Target, a helix-turn-helix domain-containing protein from Arcobacteraceae: MNEQLIDKYLSDINELGFEKTLTLDSHDVAKIFRVETRTIVNWAKENIGPKCKKIGKSYLYTKRDVAQFLAQN

Starting antibody Fv: VH: QVQLVQSGAEVKKPGSSVKVSCKASGGTSSLFAMHWVRQAPGQGLEYLGYIQLVPVITNYNEKFKGRVTITADKSTSTAYMELSSLRSEDTAVYYCARDGPGGRYTALEYWGQGTMVTVSS VL: DVVMTQSPLSLPVTLGQPASISCRSSQSLVDDHGVNELYWFQQRPGQSPRRLIYKASNRDSGVPDRFSGSGSGTDFTLKISRVEAEDVGVYYCMQDYRSPLTFGQGTKLEIK

The predicted pose of the binder on its target:
Amino acid sequence: MNEQLIDKYLSDINELGFEKTLTLDSHDVAKIFRVETRTIVNWAKENIGPKCKKIGKSYLYTKRDVAQFLAQN
Amino acid sequence: QVQLVQSGAEVKKPGSSVKVSCKASGGTSSLFAMHWVRQAPGQGLEYLGYIQLVPVITNYNEKFKGRVTITADKSTSTAYMELSSLRSEDTAVYYCARDGPGGRYTALEYWGQGTMVTVSS
Amino acid sequence: DVVMTQSPLSLPVTLGQPASISCRSSQSLVDDHGVNELYWFQQRPGQSPRRLIYKASNRDSGVPDRFSGSGSGTDFTLKISRVEAEDVGVYYCMQDYRSPLTFGQGTKLEIK
């Protein structure tokens, strides 16, 4: 795993307007990937995509887990 | 502040191609999606497509049937839209518009000044 | 494609009076998180479009507070509480919920 690439994507996520966002929801992740929100929700339901946690009705992501997913590609 | 500056007006013959540039300045990364929108004289806004470099994505409005190509040069912070096989109905002002960080990534926050492309014989 | 339908297409208004523009989408624009991907733009004569409202109801910086957006799902409204001479132009709604992005036909606001 390349920690430098993960740190680069984390910086990119902050630059997109998420610097002060502690946790991301599926809509936030959809904007980062420029895909429809339902795509991210479906990935979460199918246990694919960035690592997330279901809290109530929502899927929540850390910025670092999203960056880690981007770094795998 | 972010500014989008487009290339100058063009007059083209039918069947030729046009390539319009859009240079972003004022600090933020080319990581935001850059969109292209056109407006024929007296008409509404029509969407052409976008490019984003992280992750690398291009997306085109299918209406243009592969006539549109959108590219970007990260080192110069410049996006390009090329429209081929020009027809008289392609006469329009072509705008670039970029997503921005306002409201945690929102669409079409910044707009270029527009580039008039006139297609006539 | 999501069809965006504006009403009215022509809106003559007396200075100082309110104005209201309707935008209706062929599909719901709200996701499971309650976010409506609906945007409003103003285009003054001879100028580029300018974004007024993002995500249905949020005013951009520098947009006067006489502009407000409301609605959810398929029905959205842009209101101007007191029309001023500088408000003349064409107003567009737009959705960013489904590819491709689509605009309404535009509403031309004119002073009577």
């Amino acid at each position: 795993m390349n920690e430098q690439l993960i740190d680069k994507y984390l910086s990119d996520i902050n630059e997109l307007g998420f610097e002060k966002t502690l946790t991301l929801d599926s809509h936030d992740v959809a904007k980062i990937f420029r895909v429809e929100t339902r795509t991210i929700v479906n990935w979460a339901k199918e246990n694919i995509g960035p690592k997330c946690k279901k809290i109530g009705k929502s899927y929540l992501y850390t910025k670092r887990d999203v960056a880690q997913f981007l770094a795998q590609n | 502040q972010v500014q989008l500056v487009q290339s100058g007006a063009e007059v083209k013959k039918p069947g030729s191609s046009v390539k319009v540039s859009c240079k972003a300045s004022g600090g933020t990364s080319s990581l935001f999606a850059m969109h292209w929108v056109r407006q024929a004289p007296g008409q509404g806004l029509e969407y052409l497509g976008y490019i984003q470099l992280v992750p690398v994505i291009t997306n085109y409005n299918e209406k243009f049937k592969g006539r549109v190509t959108i590219t970007a040069d990260k080192s110069t912070s410049t996006a390009y839209m090329e429209l081929s096989s020009l027809r008289s109905e392609d006469t329009a002002v072509y705008y670039c518009a970029r997503d921005g960080p306002g409201g945690r990534y929102t669409a079409l926050e910044y707009w270029g000044q527009g580039t008039m492309v006139t297609v006539s014989s | 494609d999501v069809v965006m339908t504006q009403s009215p297409l022509s809106l003559p208004v007396t200075l100082g009076q309110p104005a209201s523009i309707s935008c209706r989408s062929s599909q719901s624009l709200v996701d499971d998180h309650g976010v409506n991907e609906l945007y409003w733009f103003q285009q003054r004569p001879g100028q580029s479009p300018r974004r007024l409202i993002y995500k249905a109801s949020n005013r951009d910086s520098g947009v006067p507070d006489r502009f407000s957006g409301s609605g959810s799902g398929t029905d959205f409204t842009l209101k101007i509480s007191r029309v001023e001479a500088e408000d003349v132009g064409v107003y567009y709604c737009m959705q960013d919920y489904r590819s491709p992005l689509t605009f309404g036909q535009g509403t031309k606001l004119e002073i009577k």

The site is mostly helical. It combines hydrophobic residues (Tyr9, Ile13, Leu16, Ile32, Phe33, Leu70) with charged ones (Asp12, Glu15, Asp28, Lys31 and, in a loop, Arg34). I label binder residues HC or LC for the heavy or light chain, and unlabelled residues belong to the target. Numbering runs sequentially along each chain and follows no antibody scheme. All structures and effects on binding here are computed predictions, not measurements.

The first mutant changes LC aspartate 96 to proline and LC arginine 98 to isoleucine, both in CDR-L3. Bearing these replacements, the binder is predicted to bind far less strongly. LC Asp96 normally forms salt bridges with Lys31 and Arg34, and LC Arg98 forms one with Glu36. Neither new side chain carries a charge, and the mutant cannot be placed reliably on the target. Losing those pairings is a plausible cause, though proline may also distort the loop. The starting sequence remains the working design.

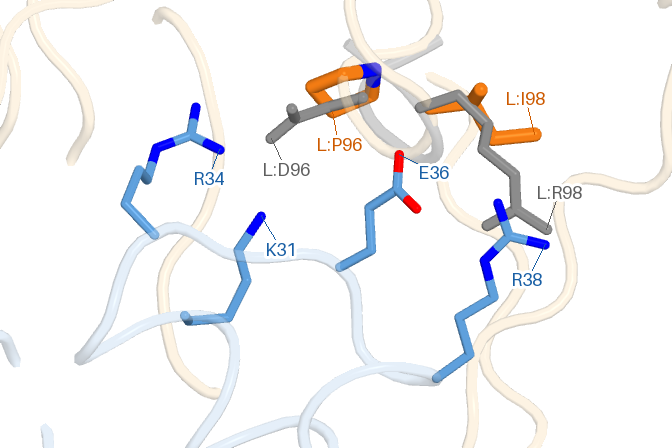
LC aspartate 96 to proline and LC arginine 98 to isoleucine are overlaid on the earlier pose near Lys31, Arg34, Glu36 and Arg38, with old side chains gray, new ones orange and target residues blue. Only one of the repeated predictions is pictured each time, with dashes for its possible hydrogen bonds; the description keeps to bonds found in a majority of the models.

Note that changing LC aspartate 32 to leucine (CDR-L1) and LC tyrosine 97 to phenylalanine (CDR-L3) is expected to weaken the complex, though with some doubt. Neither original residue has much contact with the target. The leucine reaches His27, but LC Val35 and LC Glu37 both let go of that histidine, so it may simply displace existing interactions. Both replacements are dropped.

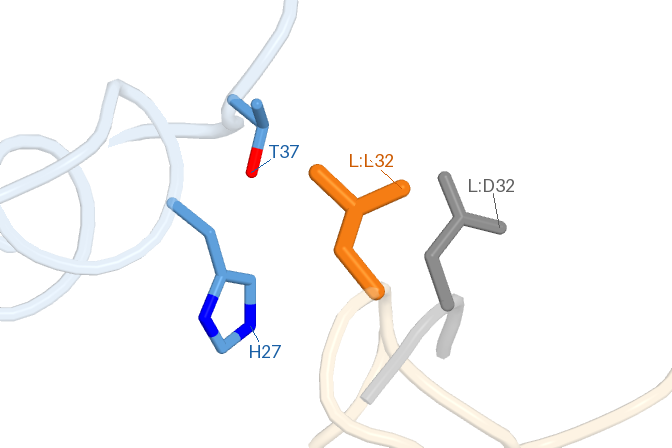
LC aspartate 32 to leucine is shown near His27 and Thr37, with the old binder overlaid on the new pose.

The way I read the prediction, HC phenylalanine 32 to tyrosine (CDR-H1) with HC glycine 102 to serine (CDR-H3) is a gain for binding. The ring still lies against Leu16, and the tyrosine, with its extra hydroxyl, now hydrogen bonds to the Glu15 backbone. Nearby, HC Thr28 and HC Ser30 gain hydrogen bonds to Glu15 and Lys8, although LC Asp96 loses its bridge to Lys31. HC Ser102 has no lasting contact, which makes the tyrosine the easier explanation, but the two are not tested apart. Both enter the working design.

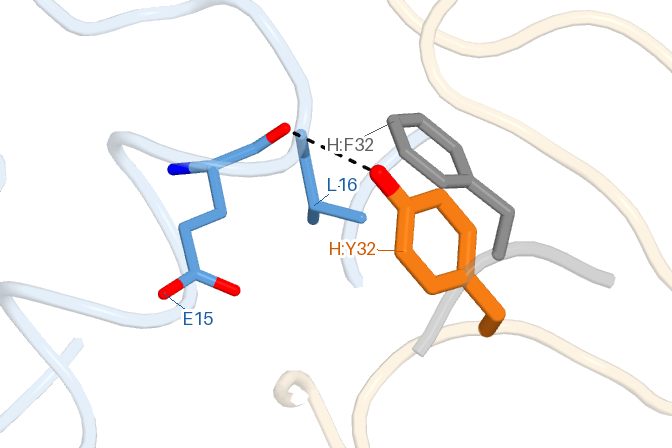
HC phenylalanine 32 to tyrosine is shown beside Glu15 and Leu16.

Owing to HC tyrosine 50 to glutamine and HC glutamine 52 to tryptophan, both in CDR-H2, the modelled complex weakens sharply. In the working design, these residues hydrogen bond to the backbone of Arg34 and Ile32 respectively, and both rest against Arg34. The mutant has no dependable binding pose. Bonds to a backbone need precise spacing, which a smaller residue beside a much bulkier one could easily spoil. Neither is kept.

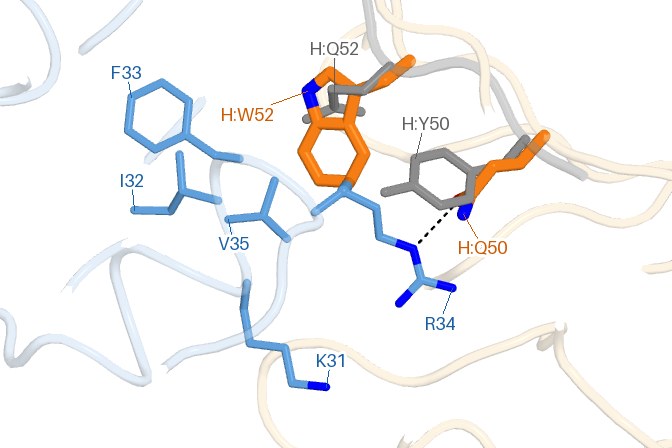
HC tyrosine 50 to glutamine and HC glutamine 52 to tryptophan are shown with the target stretch from Lys31 to Val35.

Bearing HC valine 54 to methionine (CDR-H2) and HC alanine 107 to tryptophan (CDR-H3), the binder is predicted to bind much more weakly. The valine sits against Tyr9 and Leu70, while the alanine only grazes Arg34. Crowding by the larger side chains is my guess, but without a trustworthy pose I cannot say where. The working design stands.

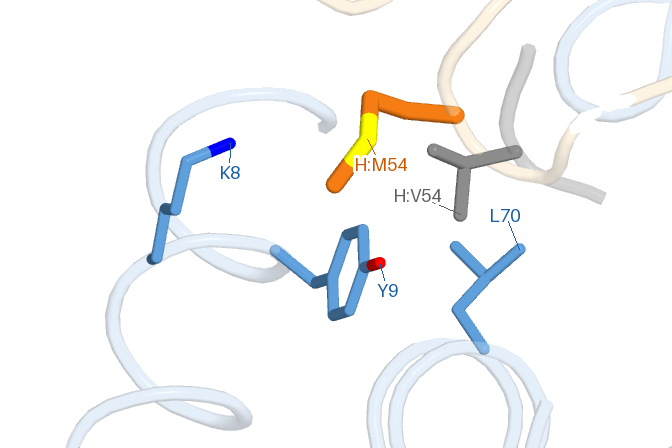
HC valine 54 to methionine is shown near Lys8, Tyr9 and Leu70.

LC aspartate 96 to glutamate, on its own, is expected to weaken the complex. The longer acid keeps the Arg34 salt bridge and recovers the one to Lys31. Elsewhere, however, HC Leu31 and HC Val54 leave Leu70, which HC Pro55 picks up, and HC Ile57 leaves Val35. The extra reach may shift the heavy chain's packing enough to outweigh an added salt bridge. The aspartate stays.

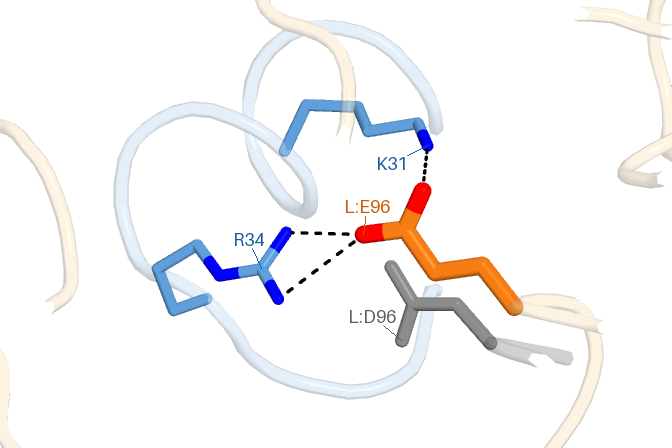
LC aspartate 96 to glutamate is shown with Lys31 and Arg34.

As I see it, HC valine 56 to glycine (CDR-H2) plus HC proline 101 to glycine (CDR-H3) is a predicted gain for binding. HC position 56 has no stable contact before or after, and HC position 101 only skims the surface around Glu15 and Leu16. The differences appear elsewhere: HC Leu31 reaches Ile32, HC His35 hydrogen bonds to Arg34, and LC Asp32 meets His27, while HC Tyr32 loses its bond to Glu15. Glycine's backbone freedom may let the loops settle more comfortably. Both replacements are carried forward.

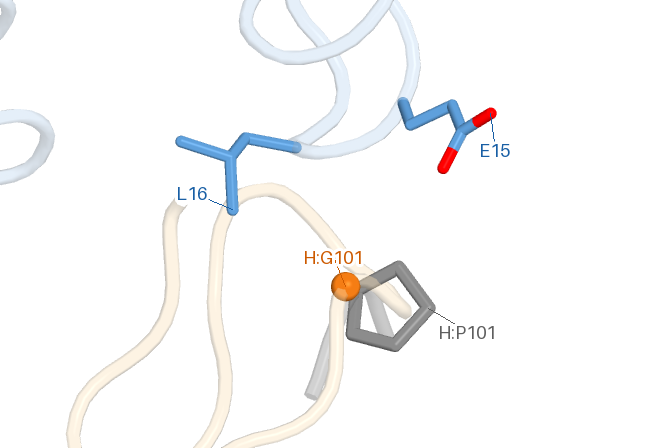
HC proline 101 to glycine is shown near Glu15 and Leu16.

With HC valine 54 to isoleucine and HC glycine 101 to lysine, the modelled complex holds about as well as before. Isoleucine keeps the Tyr9 contact and adds Leu70, which valine also reaches in some models. The lysine merely brushes Glu15 and Leu16, forming no salt bridge. Both positions seem to tolerate these side chains, but the working design is unchanged.

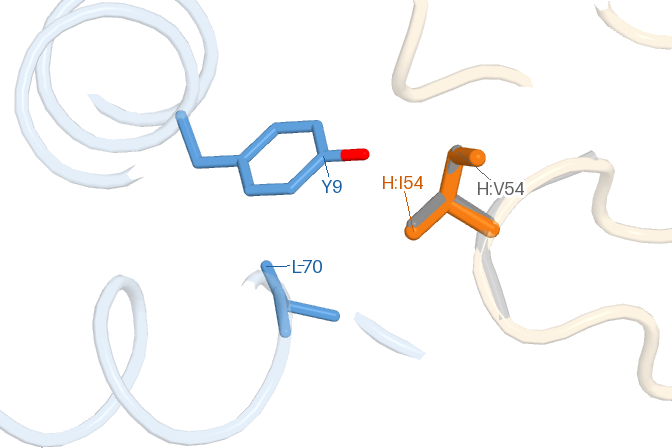
HC valine 54 to isoleucine is shown with Tyr9 and Leu70.

Carrying HC tyrosine 32 to proline, the binder is predicted to bind less strongly. By now the tyrosine has no persistent target contact, whereas proline touches Leu16. Yet neighbouring HC Leu31 trades Ile32 for Tyr9, and HC Ile57 loses Phe33. Proline's constrained backbone probably reshapes CDR-H1 and moves the leucine, so the tyrosine is retained.

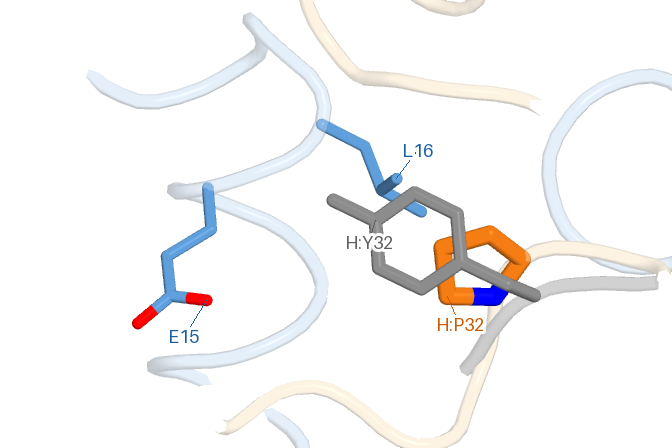
HC tyrosine 32 to proline is shown beside Glu15 and Leu16.

Note that HC leucine 31 to tyrosine, in CDR-H1, is expected to weaken the complex greatly. Leucine nestles among Asp12, Ile13, Leu16, Ile32 and Leu70, and tyrosine keeps only Asp12 and Leu16. This largely hydrophobic pocket appears to suit a branched aliphatic side chain better than a long, flat ring with a polar tip. As the only replacement, it pins the loss on this position, and leucine stays.

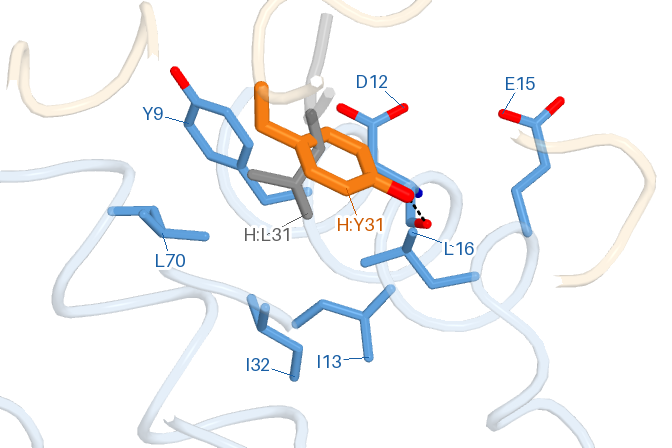
HC leucine 31 to tyrosine is shown among Tyr9, Asp12, Ile13, Leu16, Ile32 and Leu70.

To my eye, HC proline 55 to leucine, in CDR-H2, is a computed gain for binding. Proline touches only Phe33, while leucine extends to Leu70 and Asn73 as well. HC Tyr105 also gains Ile32, though the HC His35 bond to Arg34 disappears. Fuller coverage of the hydrophobic patch is the likely benefit, and this leucine joins the working design.

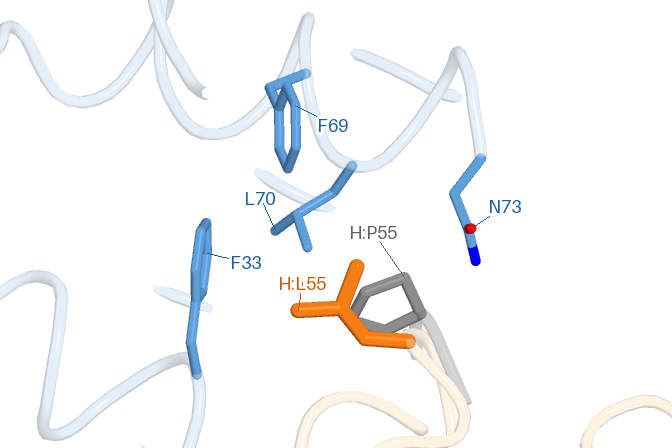
HC proline 55 to leucine is shown with Phe33, Phe69, Leu70 and Asn73.

After HC serine 29 to alanine, in CDR-H1, the predicted strength of the complex stays about the same. Serine leans on Asp12, whereas alanine makes only glancing contact. The surrounding binder backbone gains hydrogen bonds to Lys8 and Asp12, which may compensate. The working design keeps serine.

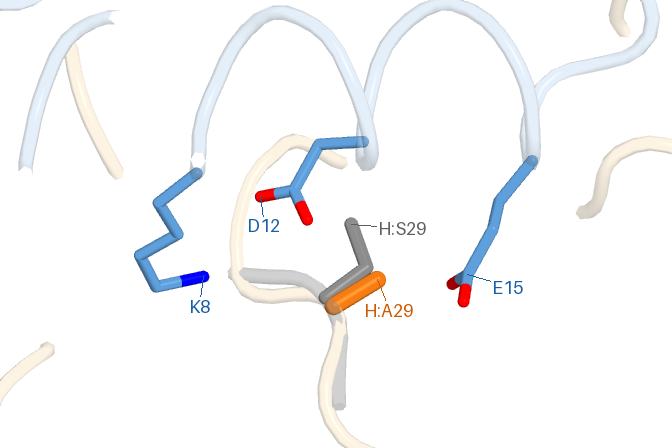
HC serine 29 to alanine is shown near Lys8, Asp12 and Glu15.

Bearing HC tyrosine 50 to lysine and HC leucine 55 to isoleucine, the binder is predicted to bind far less strongly. Lysine preserves the hydrogen bond to the Arg34 backbone but loses the ring's packing against that residue. Isoleucine, branching closer to its backbone, misses Leu70. HC Gln52 and HC Tyr105 also lose hold of Ile32. Either replacement could be responsible, and neither is adopted.

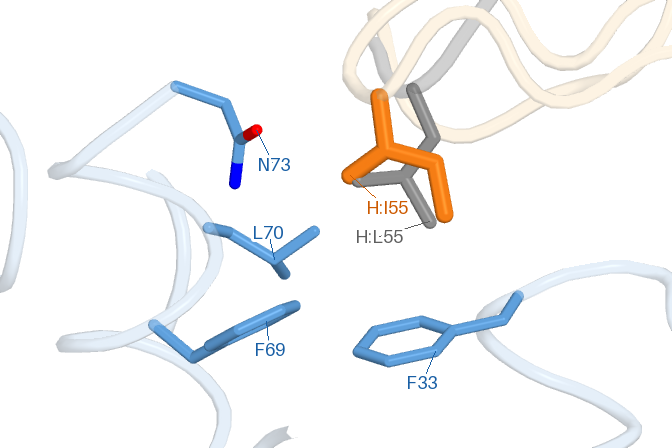
HC leucine 55 to isoleucine is shown with Phe33, Phe69, Leu70 and Asn73.

Combining HC serine 29 to tyrosine with HC tyrosine 105 to lysine (CDR-H3) is expected to weaken the complex severely. HC Tyr105 lies across Leu16, Lys31, Ile32 and Arg34. Lysine keeps Leu16 and Lys31 but gives up the rest and puts a positive charge near Arg34, where repulsion is likely. Meanwhile HC Tyr29 loses the serine's Asp12 contact, and HC Leu31 and HC Gln52 disengage from Ile32. I suspect the lysine most, though it is not isolated. Both are discarded.

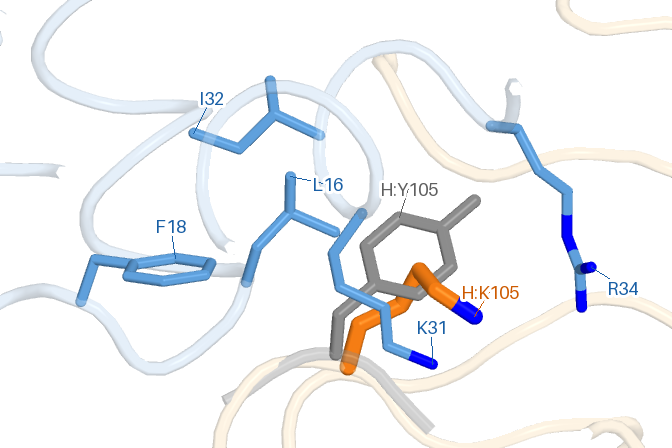
HC tyrosine 105 to lysine is shown among Leu16, Phe18, Lys31, Ile32 and Arg34.

The way I see it, HC tyrosine 50 to glutamine with HC valine 54 to tyrosine is a large predicted loss for binding. Glutamine, like lysine at this position, keeps the backbone hydrogen bond without packing against Arg34. HC Tyr54 retains Tyr9 and Leu70 and even hydrogen bonds to Tyr9, but HC Leu31 and HC Tyr105 both lose Ile32. The missing ring at HC 50 or the added bulk at HC 54 could unseat the binder. The working design stays as it is.

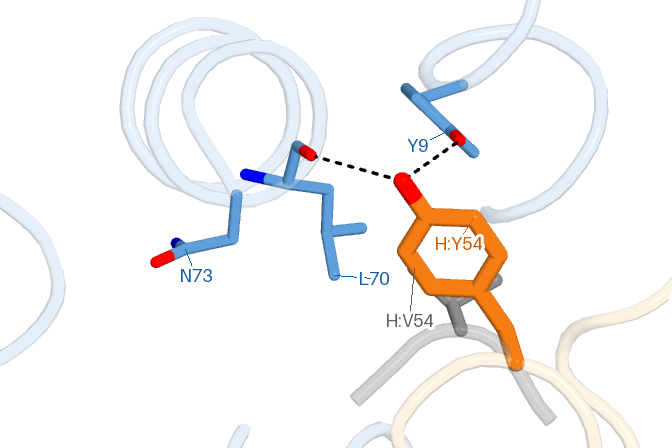
HC valine 54 to tyrosine is shown near Tyr9, Leu70 and Asn73.

Owing to HC tyrosine 105 to tryptophan and LC aspartate 32 to arginine, the modelled complex weakens. Tryptophan still touches Leu16 and Lys31, but loses Ile32, Arg34 and the tyrosine's main-chain hydrogen bond with Leu16. Adjacent HC Arg104 loses its bond to Thr21. The new arginine adds a salt bridge to Asp25, so a poorer fit of the larger ring seems the likelier cause. Neither replacement is taken up.

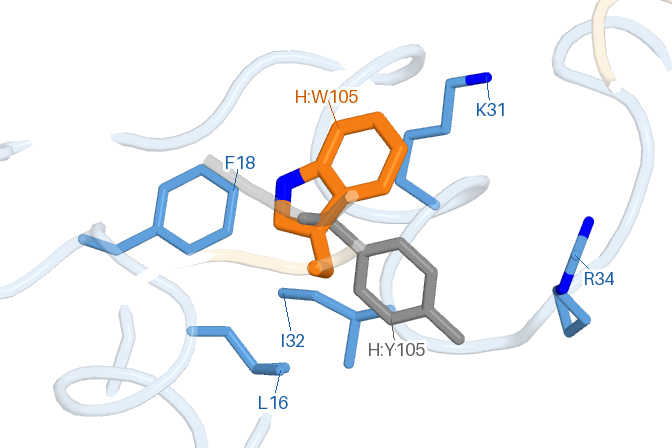
HC tyrosine 105 to tryptophan is shown among Leu16, Phe18, Lys31, Ile32 and Arg34.

The best design overall carries HC phenylalanine 32 to tyrosine, HC proline 55 to leucine, HC valine 56 to glycine, HC proline 101 to glycine and HC glycine 102 to serine. It is predicted to bind far better than the start, with a confidently modelled interface.

Final sequence: VH: QVQLVQSGAEVKKPGSSVKVSCKASGGTSSLYAMHWVRQAPGQGLEYLGYIQLVLGITNYNEKFKGRVTITADKSTSTAYMELSSLRSEDTAVYYCARDGGSGRYTALEYWGQGTMVTVSS VL: DVVMTQSPLSLPVTLGQPASISCRSSQSLVDDHGVNELYWFQQRPGQSPRRLIYKASNRDSGVPDRFSGSGSGTDFTLKISRVEAEDVGVYYCMQDYRSPLTFGQGTKLEIK

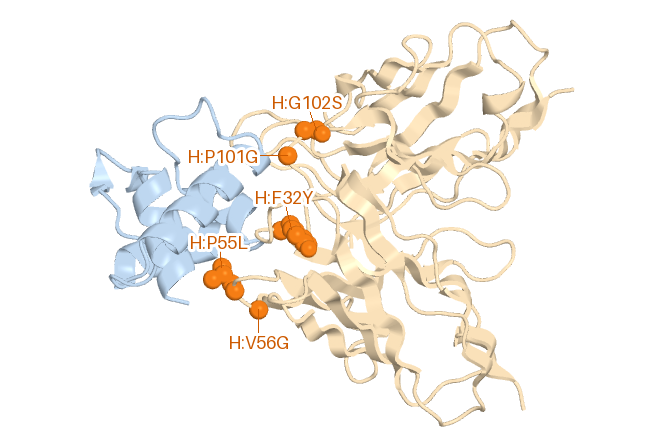
The whole final complex is shown with the target pale blue, the binder pale orange and side chains that differ from the start as orange spheres.

For this target, the predictions favor aliphatic side chains on the hydrophobic patch: leucine at HC 31 among Ile13, Leu16, Ile32 and Leu70, leucine at HC 55 across Phe33 and Leu70, and valine or isoleucine at HC 54 against Tyr9. Around Ile32 and Arg34, they favor keeping HC Tyr50, HC Gln52 and HC Tyr105, although that evidence comes from paired replacements. The best model also matches charges, with HC Asp99 and LC Asp96 on Arg34, LC Glu37 on Lys31, and HC Arg104 on Asp28. Glycines at HC 56 and 101 are favored as a pair, and HC 29 accepts serine or alanine.

The predictions disfavor tyrosine at HC 31, proline at HC 32 and a longer acid at LC 96. Less directly, they argue against stripping the CDR-L3 charges or placing a positive charge beside Arg34. Keep a particular eye on Ile32, because mutants that loosen their hold on it repeatedly fare worse in the models, even when they gain hydrogen bonds or salt bridges elsewhere.